# Substitutions in a minibinder against adenovirus E1B small T-antigen

The target is the E1B protein, small T-antigen, of Human mastadenovirus E.

Target sequence: MEIWTVLEDFHKTRQLLENASNGVSYLWRFCFGGDLAKLVYRAKQDYREQFEDILRECPGLFDALNLGHQSHFNQRISRALDFTTPGRTTAAVAFFAFIFDKWSQETHFSRDYQLDFLAVALWRTWKCQRLNAISGYLPVQPLDTLRILSLQQQEDQEENPRAGLDPPAEE

Starting binder: SLEELEEKIKEKRKKLEKFFNKAPKPKDEDGEITEEGLKKMKKWWKKFKKSPKYDELKKLKREFNKLQDEYDEEIEKEMQ

Modelled complex:
């Protein structure tokens, strides 16, 4: 199933985000996550340092989220996402899974609340950009670092197809 | 109903996670996947597949997948 098709459905978006997170075991991801969650998880691990750099450019993000100031997250992070190619989309979802991992260490909110929030933000942002693409609008100013990481992730996927990275299929 | 299906899915998921949480985690102290950790997890998994509990896991997996299919069908009905 292609990543854009997954993002059209909130429930599948939520499942993809959860299955790519550190909140599920590697074996769960192996048995139930499918190829897409494995791909997103790998992107999250491969670009961990770049994602950390992006978060350092957003000081107080988790403090604001923990106080319920969710509009700033959407304005600074969600609207900067780039869904124009499958590779960029994979990087965007991987970044949200990374945020989920970090936020869960620094919050009193439940895991379900965090996952619902991030999945809604991701799903709505995809829908908004898709509607803008149909009407001829383009995203104007994504975060430069996230945009660069999206391009780098796309190049890695094209150079290294998935086939050599999976453990043996066992179910 | 969707609510009933969600509750059943959560219940089956918890049971499945109990099996998987017994496996060695393939991560080091920094949370990075290591080749040694993957080998330990795969060895555990191969051994677990030969155990009597594997039949229970297969049943739970089938039940979970069936519930997910029912949920997806119900969502598609409501989208019409």

Every structure here, and every rise, fall or lack of change in affinity, is computed rather than measured.

## R13Y

What does R13Y, in the binder's first helix, do to the starting design?

Predicted affinity is lower. Arg13 forms a salt bridge with target Glu18 and rests against target Trp28, whereas the tyrosine design cannot be placed reliably on the target. Losing the charge pair is a plausible cause. The start remains the incumbent, meaning the best design so far.

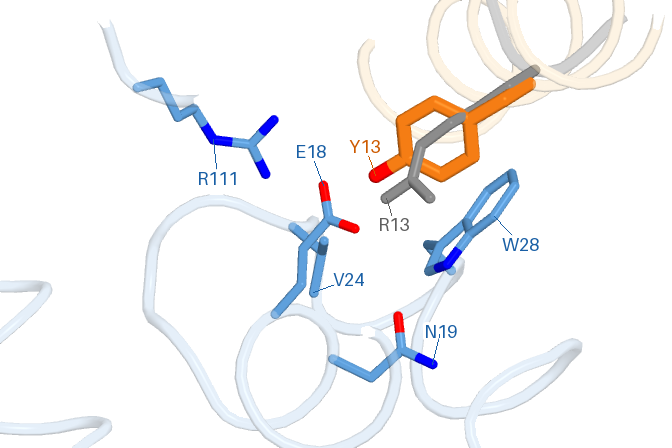
R13Y overlaid on the earlier pose, with the old side chain gray, the new one orange, and target Glu18, Trp28 and their neighbors blue. Dashes in these pictures mark polar contacts in a single prediction; some don't hold up in repeat predictions, and the text doesn't count them.

## F20L/K27L/Q68F

How does F20L/K27L/Q68F, spanning helix 1, a loop and helix 3, compare with the start?

It has lower predicted affinity, and its binding mode is uncertain. In the incumbent, Phe20 sits against target Leu27, Trp28, Cys31 and Phe32, Gln68 hydrogen-bonds to target Gln15, and Lys27 only grazes the surface. A smaller leucine at 20 may cover that hydrophobic patch less well, but the substitutions cannot be judged separately.

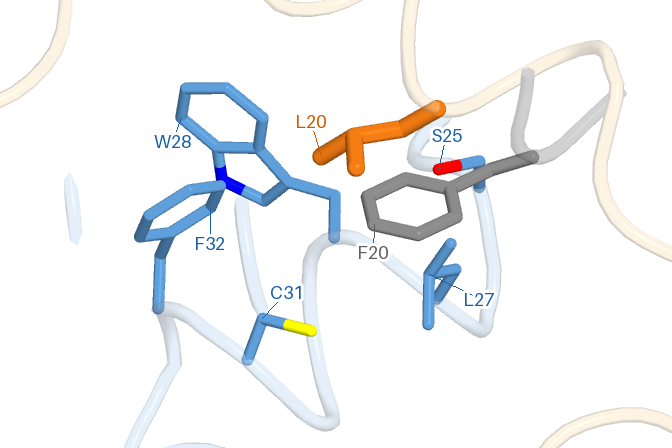
F20L beside target Ser25, Leu27, Trp28, Cys31 and Phe32.

## K27T/W45N/N65I

What follows from K27T/W45N/N65I, in the loop, helix 2 and helix 3?

Predicted affinity is again lower. Binder Lys27 and Asn65 make only glancing contact, while Trp45 lies against target Leu27, Cys31 and Glu170. Trading its broad ring for a small polar amide is the likeliest cost, although that change is not isolated and the new design has no dependable pose.

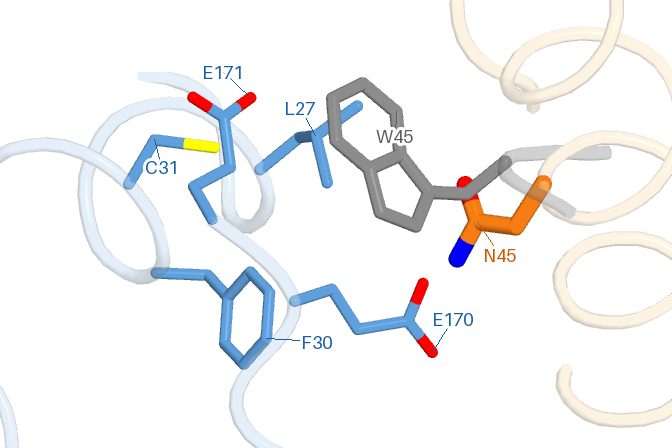
W45N overlaid on the earlier pose, near target Leu27, Phe30, Cys31 and Glu170.

## F64Y

Does adding a hydroxyl in helix 3, through F64Y, matter?

Yes, predicted affinity is higher. Tyr64 keeps the packing that phenylalanine has with target Trp28 and Phe32. Elsewhere, binder Glu6 meets target His11 and binder Arg13 gains a hydrogen bond to target Asn19, though binder Glu17 nears the like-charged target Glu18. The contacts at 64 do not explain the gain, which may be indirect. This design becomes the incumbent.

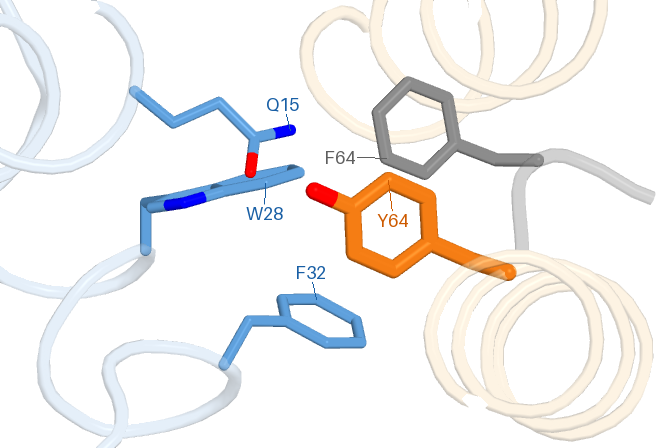
F64Y with target Gln15, Trp28 and Phe32.

## D72V

With Tyr64 in place, what is the effect of D72V in helix 3?

The result is lower predicted affinity. Asp72 pairs with target Lys12 in a salt bridge, which valine cannot form. That loss may be responsible, but no trustworthy pose emerges to confirm it.

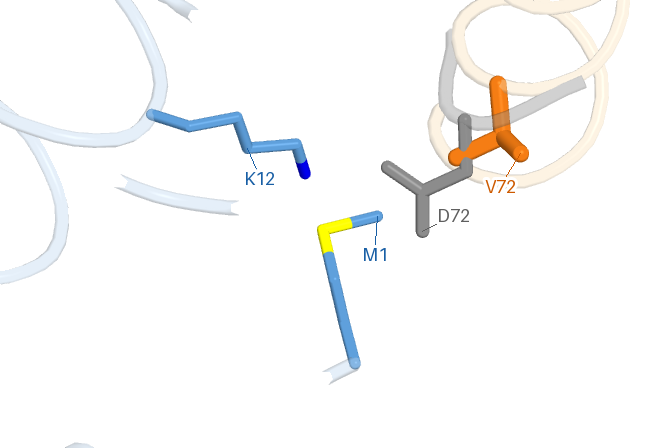
D72V overlaid on the earlier pose, with target Met1 and Lys12.

## Y71K

What happens when Y71K replaces a ring in helix 3 with a positive charge?

Predicted affinity is about the same. Tyr71 hydrogen-bonds to target Asp9 and packs against Asp9, His11 and Lys12. In a shifted pose, Lys71 instead forms a salt bridge with target Asp116, close to the like charge of target Arg14. Binder Tyr64 and Gln68 gain hydrogen bonds, while binder Arg13 loses contact with target Asn19 and Trp28. Gains and losses seem to cancel, and the incumbent stays.

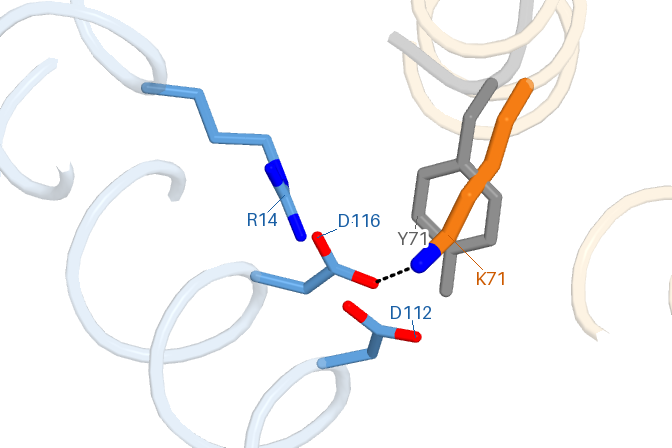
Y71K with target Arg14, Asp112 and Asp116, the old binder overlaid on the new pose.

## L16I/Y71F

How does the conservative pair L16I/Y71F, in helices 1 and 3, fare?

Its predicted affinity is higher. Ile16 touches target Trp28 and Phe32 just as leucine does, while Phe71 gives up the tyrosine's contacts and finds no stable replacement. The close approach of binder Glu17 to target Glu18 disappears, as do the Glu6 and Arg13 contacts gained with F64Y. Better fit at 16 or reduced repulsion could contribute, but neither substitution can claim the credit alone. Both are carried forward.

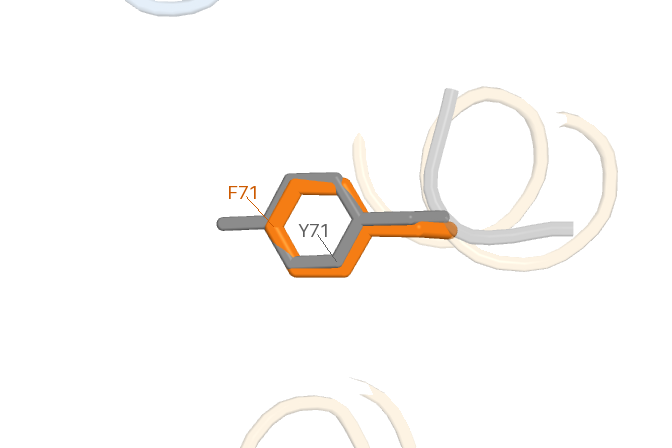
Y71F, the old binder overlaid on the new pose, with no target residue near enough to draw.

## M41Y

What does M41Y do in the binder's second helix?

Predicted affinity is far lower. Met41 nestles against target Tyr26 and Leu27, and with tyrosine the binder finds no convincing placement. A flexible methionine probably adapts to a space that a rigid, wider ring cannot fit.

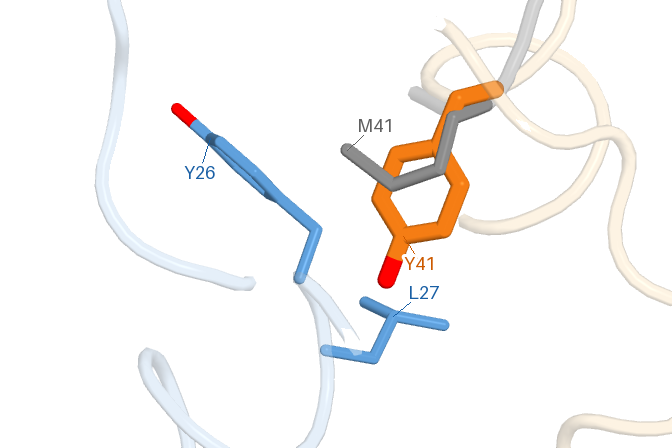
M41Y overlaid on the earlier pose, beside target Tyr26 and Leu27.

## K61R

K61R keeps a positive charge in helix 3, so how does the design respond?

Predicted affinity comes out lower. Both side chains hydrogen-bond to the backbone of target Cys31 and lean on target Phe32, and arginine adds packing against Cys31. These contacts do not account for the decline. Lys61 stays.

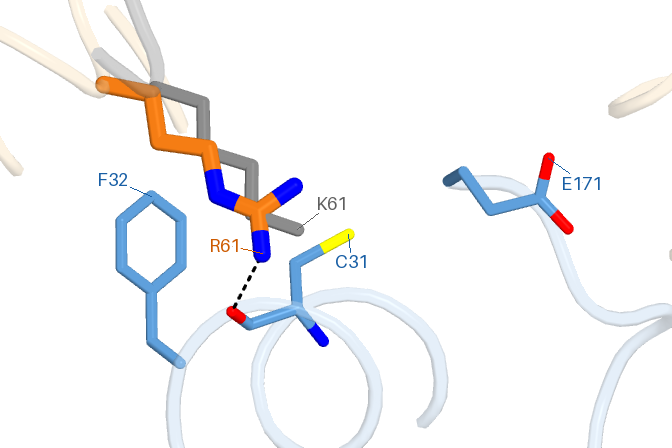
K61R near target Cys31, Phe32 and Glu171.

## R13Y/K49Y/K61W

What if R13Y/K49Y/K61W puts an aromatic residue into each helix?

This design has far lower predicted affinity and no reliable pose. The incumbent's Arg13 and Lys49 form salt bridges with target Glu18 and Glu170, and its Lys49 and Lys61 hydrogen-bond to the target backbone at Ala169 and Cys31. Neutral rings cannot reproduce the charge pairs. R13Y is unfavorable alone in the starting design, so it probably contributes here.

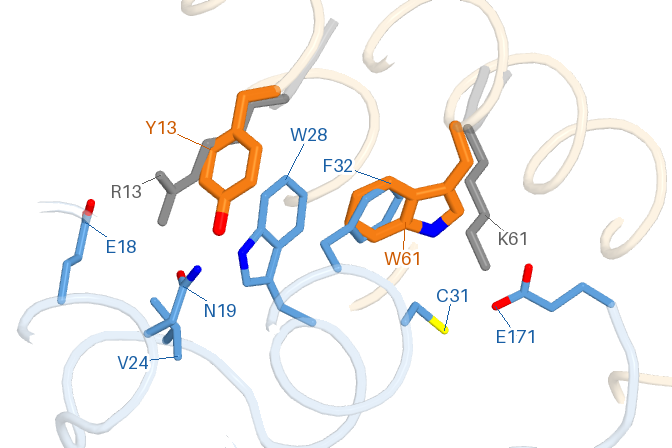
R13Y and K61W overlaid on the earlier pose, with target residues including Glu18, Trp28, Cys31 and Phe32.

## K42E/L57M/F71Y

What comes of K42E/L57M/F71Y, which reverses a charge in helix 2 and alters helix 3?

Predicted affinity is far higher. The pose shifts, and Met57 reaches target Phe32, where leucine has no lasting contact. The restored Tyr71 hydrogen-bonds to target Asp116, which phenylalanine's side chain cannot do. Position 42 stays peripheral, brushing target Phe30 instead of Asp166.

Binder Glu17 also gains a hydrogen bond to the backbone of target Ser25. In exchange, binder Glu32, Tyr64 and Gln68 lose contacts with target Arg48, Phe32 and Gln15, respectively. The benefit may come from the rearrangement as a whole, and all three substitutions enter the incumbent.

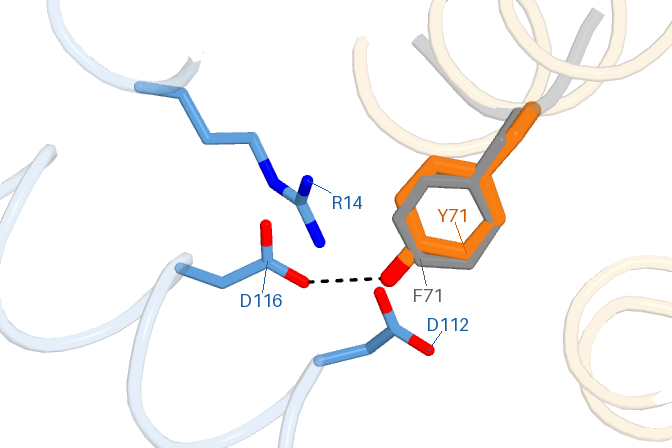
F71Y with target Arg14, Asp112 and Asp116, the old binder overlaid on the new pose.

## I16F

How does this incumbent respond to I16F in helix 1?

Predicted affinity is far lower. Phe16 still meets target Trp28 and Phe32, but the binder moves, and its Glu6, Phe20 and Met41 lose their packing with target Asp112, Cys31 and Phe30, respectively. The larger ring appears to push other parts of the interface out of place.

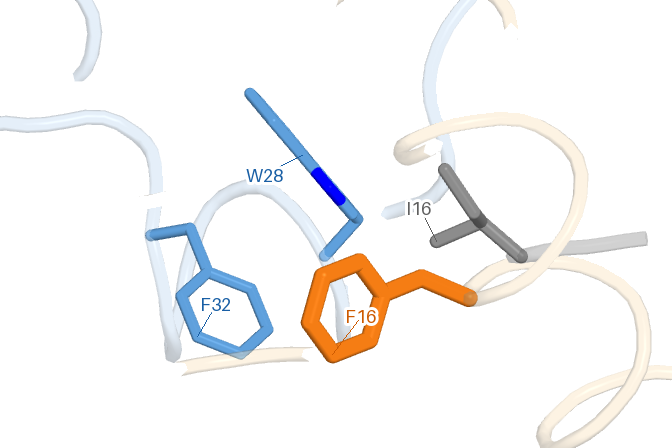
I16F against target Trp28 and Phe32.

## I16V/A23K/D72P

Where does I16V/A23K/D72P, in helix 1, the loop and helix 3, leave the design?

It ends up far lower in predicted affinity, with no clear binding mode. Valine shortens the side chain that meets target Trp28 and Phe32, and lysine adds charge where Ala23 skims target Leu27. Proline replaces an aspartate resting on target His11 and may distort the helix. Any of these could contribute.

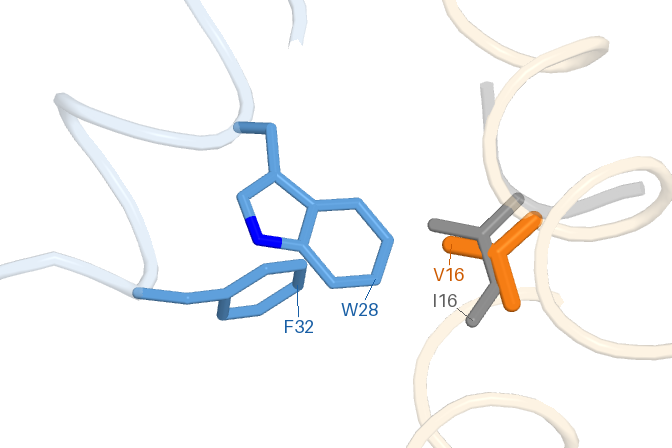
I16V overlaid on the earlier pose, with target Trp28 and Phe32.

## E17L

What is the effect of removing a charge from helix 1 with E17L?

Far lower predicted affinity results. Glu17 hydrogen-bonds to target Ser25, including its backbone, and lies against target Trp28. Leucine keeps only the Trp28 contact. Binder Trp44 and Trp45 also part from target Leu27, and new packing by binder Tyr71 and Met79 does not compensate. The glutamate's hydrogen bonds may help align the hydrophobic surfaces.

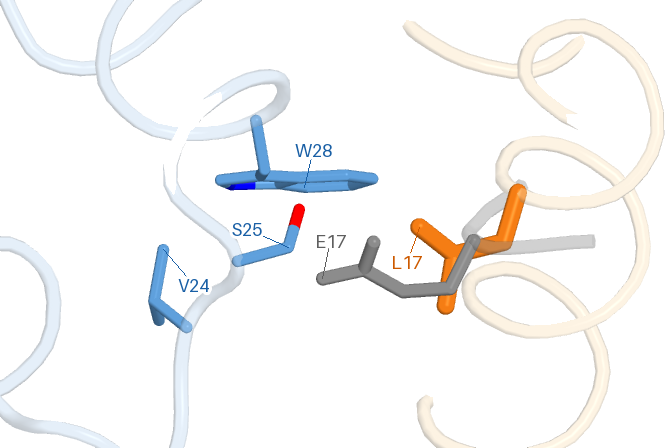
E17L beside target Val24, Ser25 and Trp28.

## M57F

How does M57F in helix 3 compare with the incumbent?

Its predicted affinity is lower. Met57 presses against target Phe32, whereas Phe57 only brushes target Cys31 and Phe32. In the altered pose, binder Tyr64 regains Phe32 and binder Asp72 pairs with target Lys12, but binder Glu17 loses its bond to the backbone of target Ser25. Methionine's flexibility may suit this spot better than a ring.

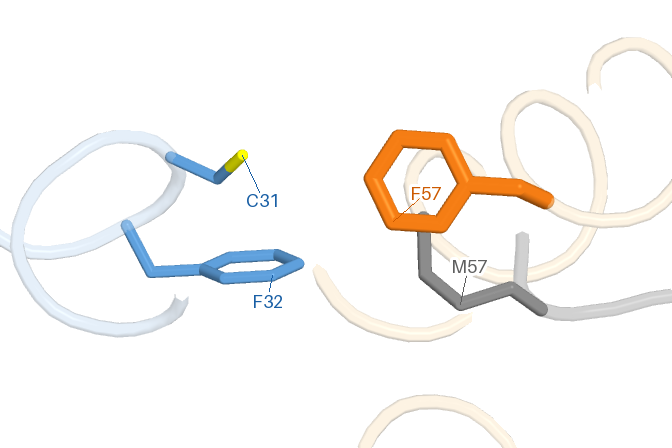
M57F near target Cys31 and Phe32.

## What the predictions favor

The best design overall carries L16I/K42E/L57M/F64Y, with position 71 back at its original tyrosine. Its predicted affinity is far higher than that of the start, and its interface is modelled with confidence.

Final binder: SLEELEEKIKEKRKKIEKFFNKAPKPKDEDGEITEEGLKKMEKWWKKFKKSPKYDEMKKLKREYNKLQDEYDEEIEKEMQ

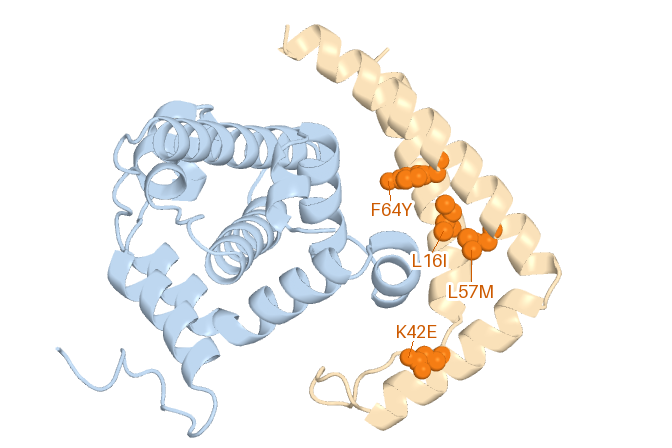
The final complex, with the target pale blue, the binder pale orange and side chains that differ from the start as orange spheres.

The predictions favor close hydrophobic coverage of target Tyr26, Leu27, Trp28, Phe30, Cys31 and Phe32. The binder supplies it with aromatic rings at 20, 44 and 45, tyrosine at 64, a medium-sized isoleucine at 16, and flexible methionines at 41 and 57. Lysine is preferred to arginine at 61. Support for Phe20 and Trp45 comes only from contacts and combined substitutions, and for Trp44 from contacts alone.

Around that patch, the favored design pairs binder Arg13 with target Glu18, and binder Glu17 with target Ser25. It keeps aspartate at 72, next to target His11. Binder Tyr71 hydrogen-bonds to target Asp116, although position 71 appears more tolerant in earlier designs.

The predictions argue against aromatic rings at binder positions 13, 16, 41 and 57, and against exchanging the acids at 17 and 72 for hydrophobic side chains. Even on this aromatic-rich surface, they favor matched shape and well-placed polar partners over added bulk.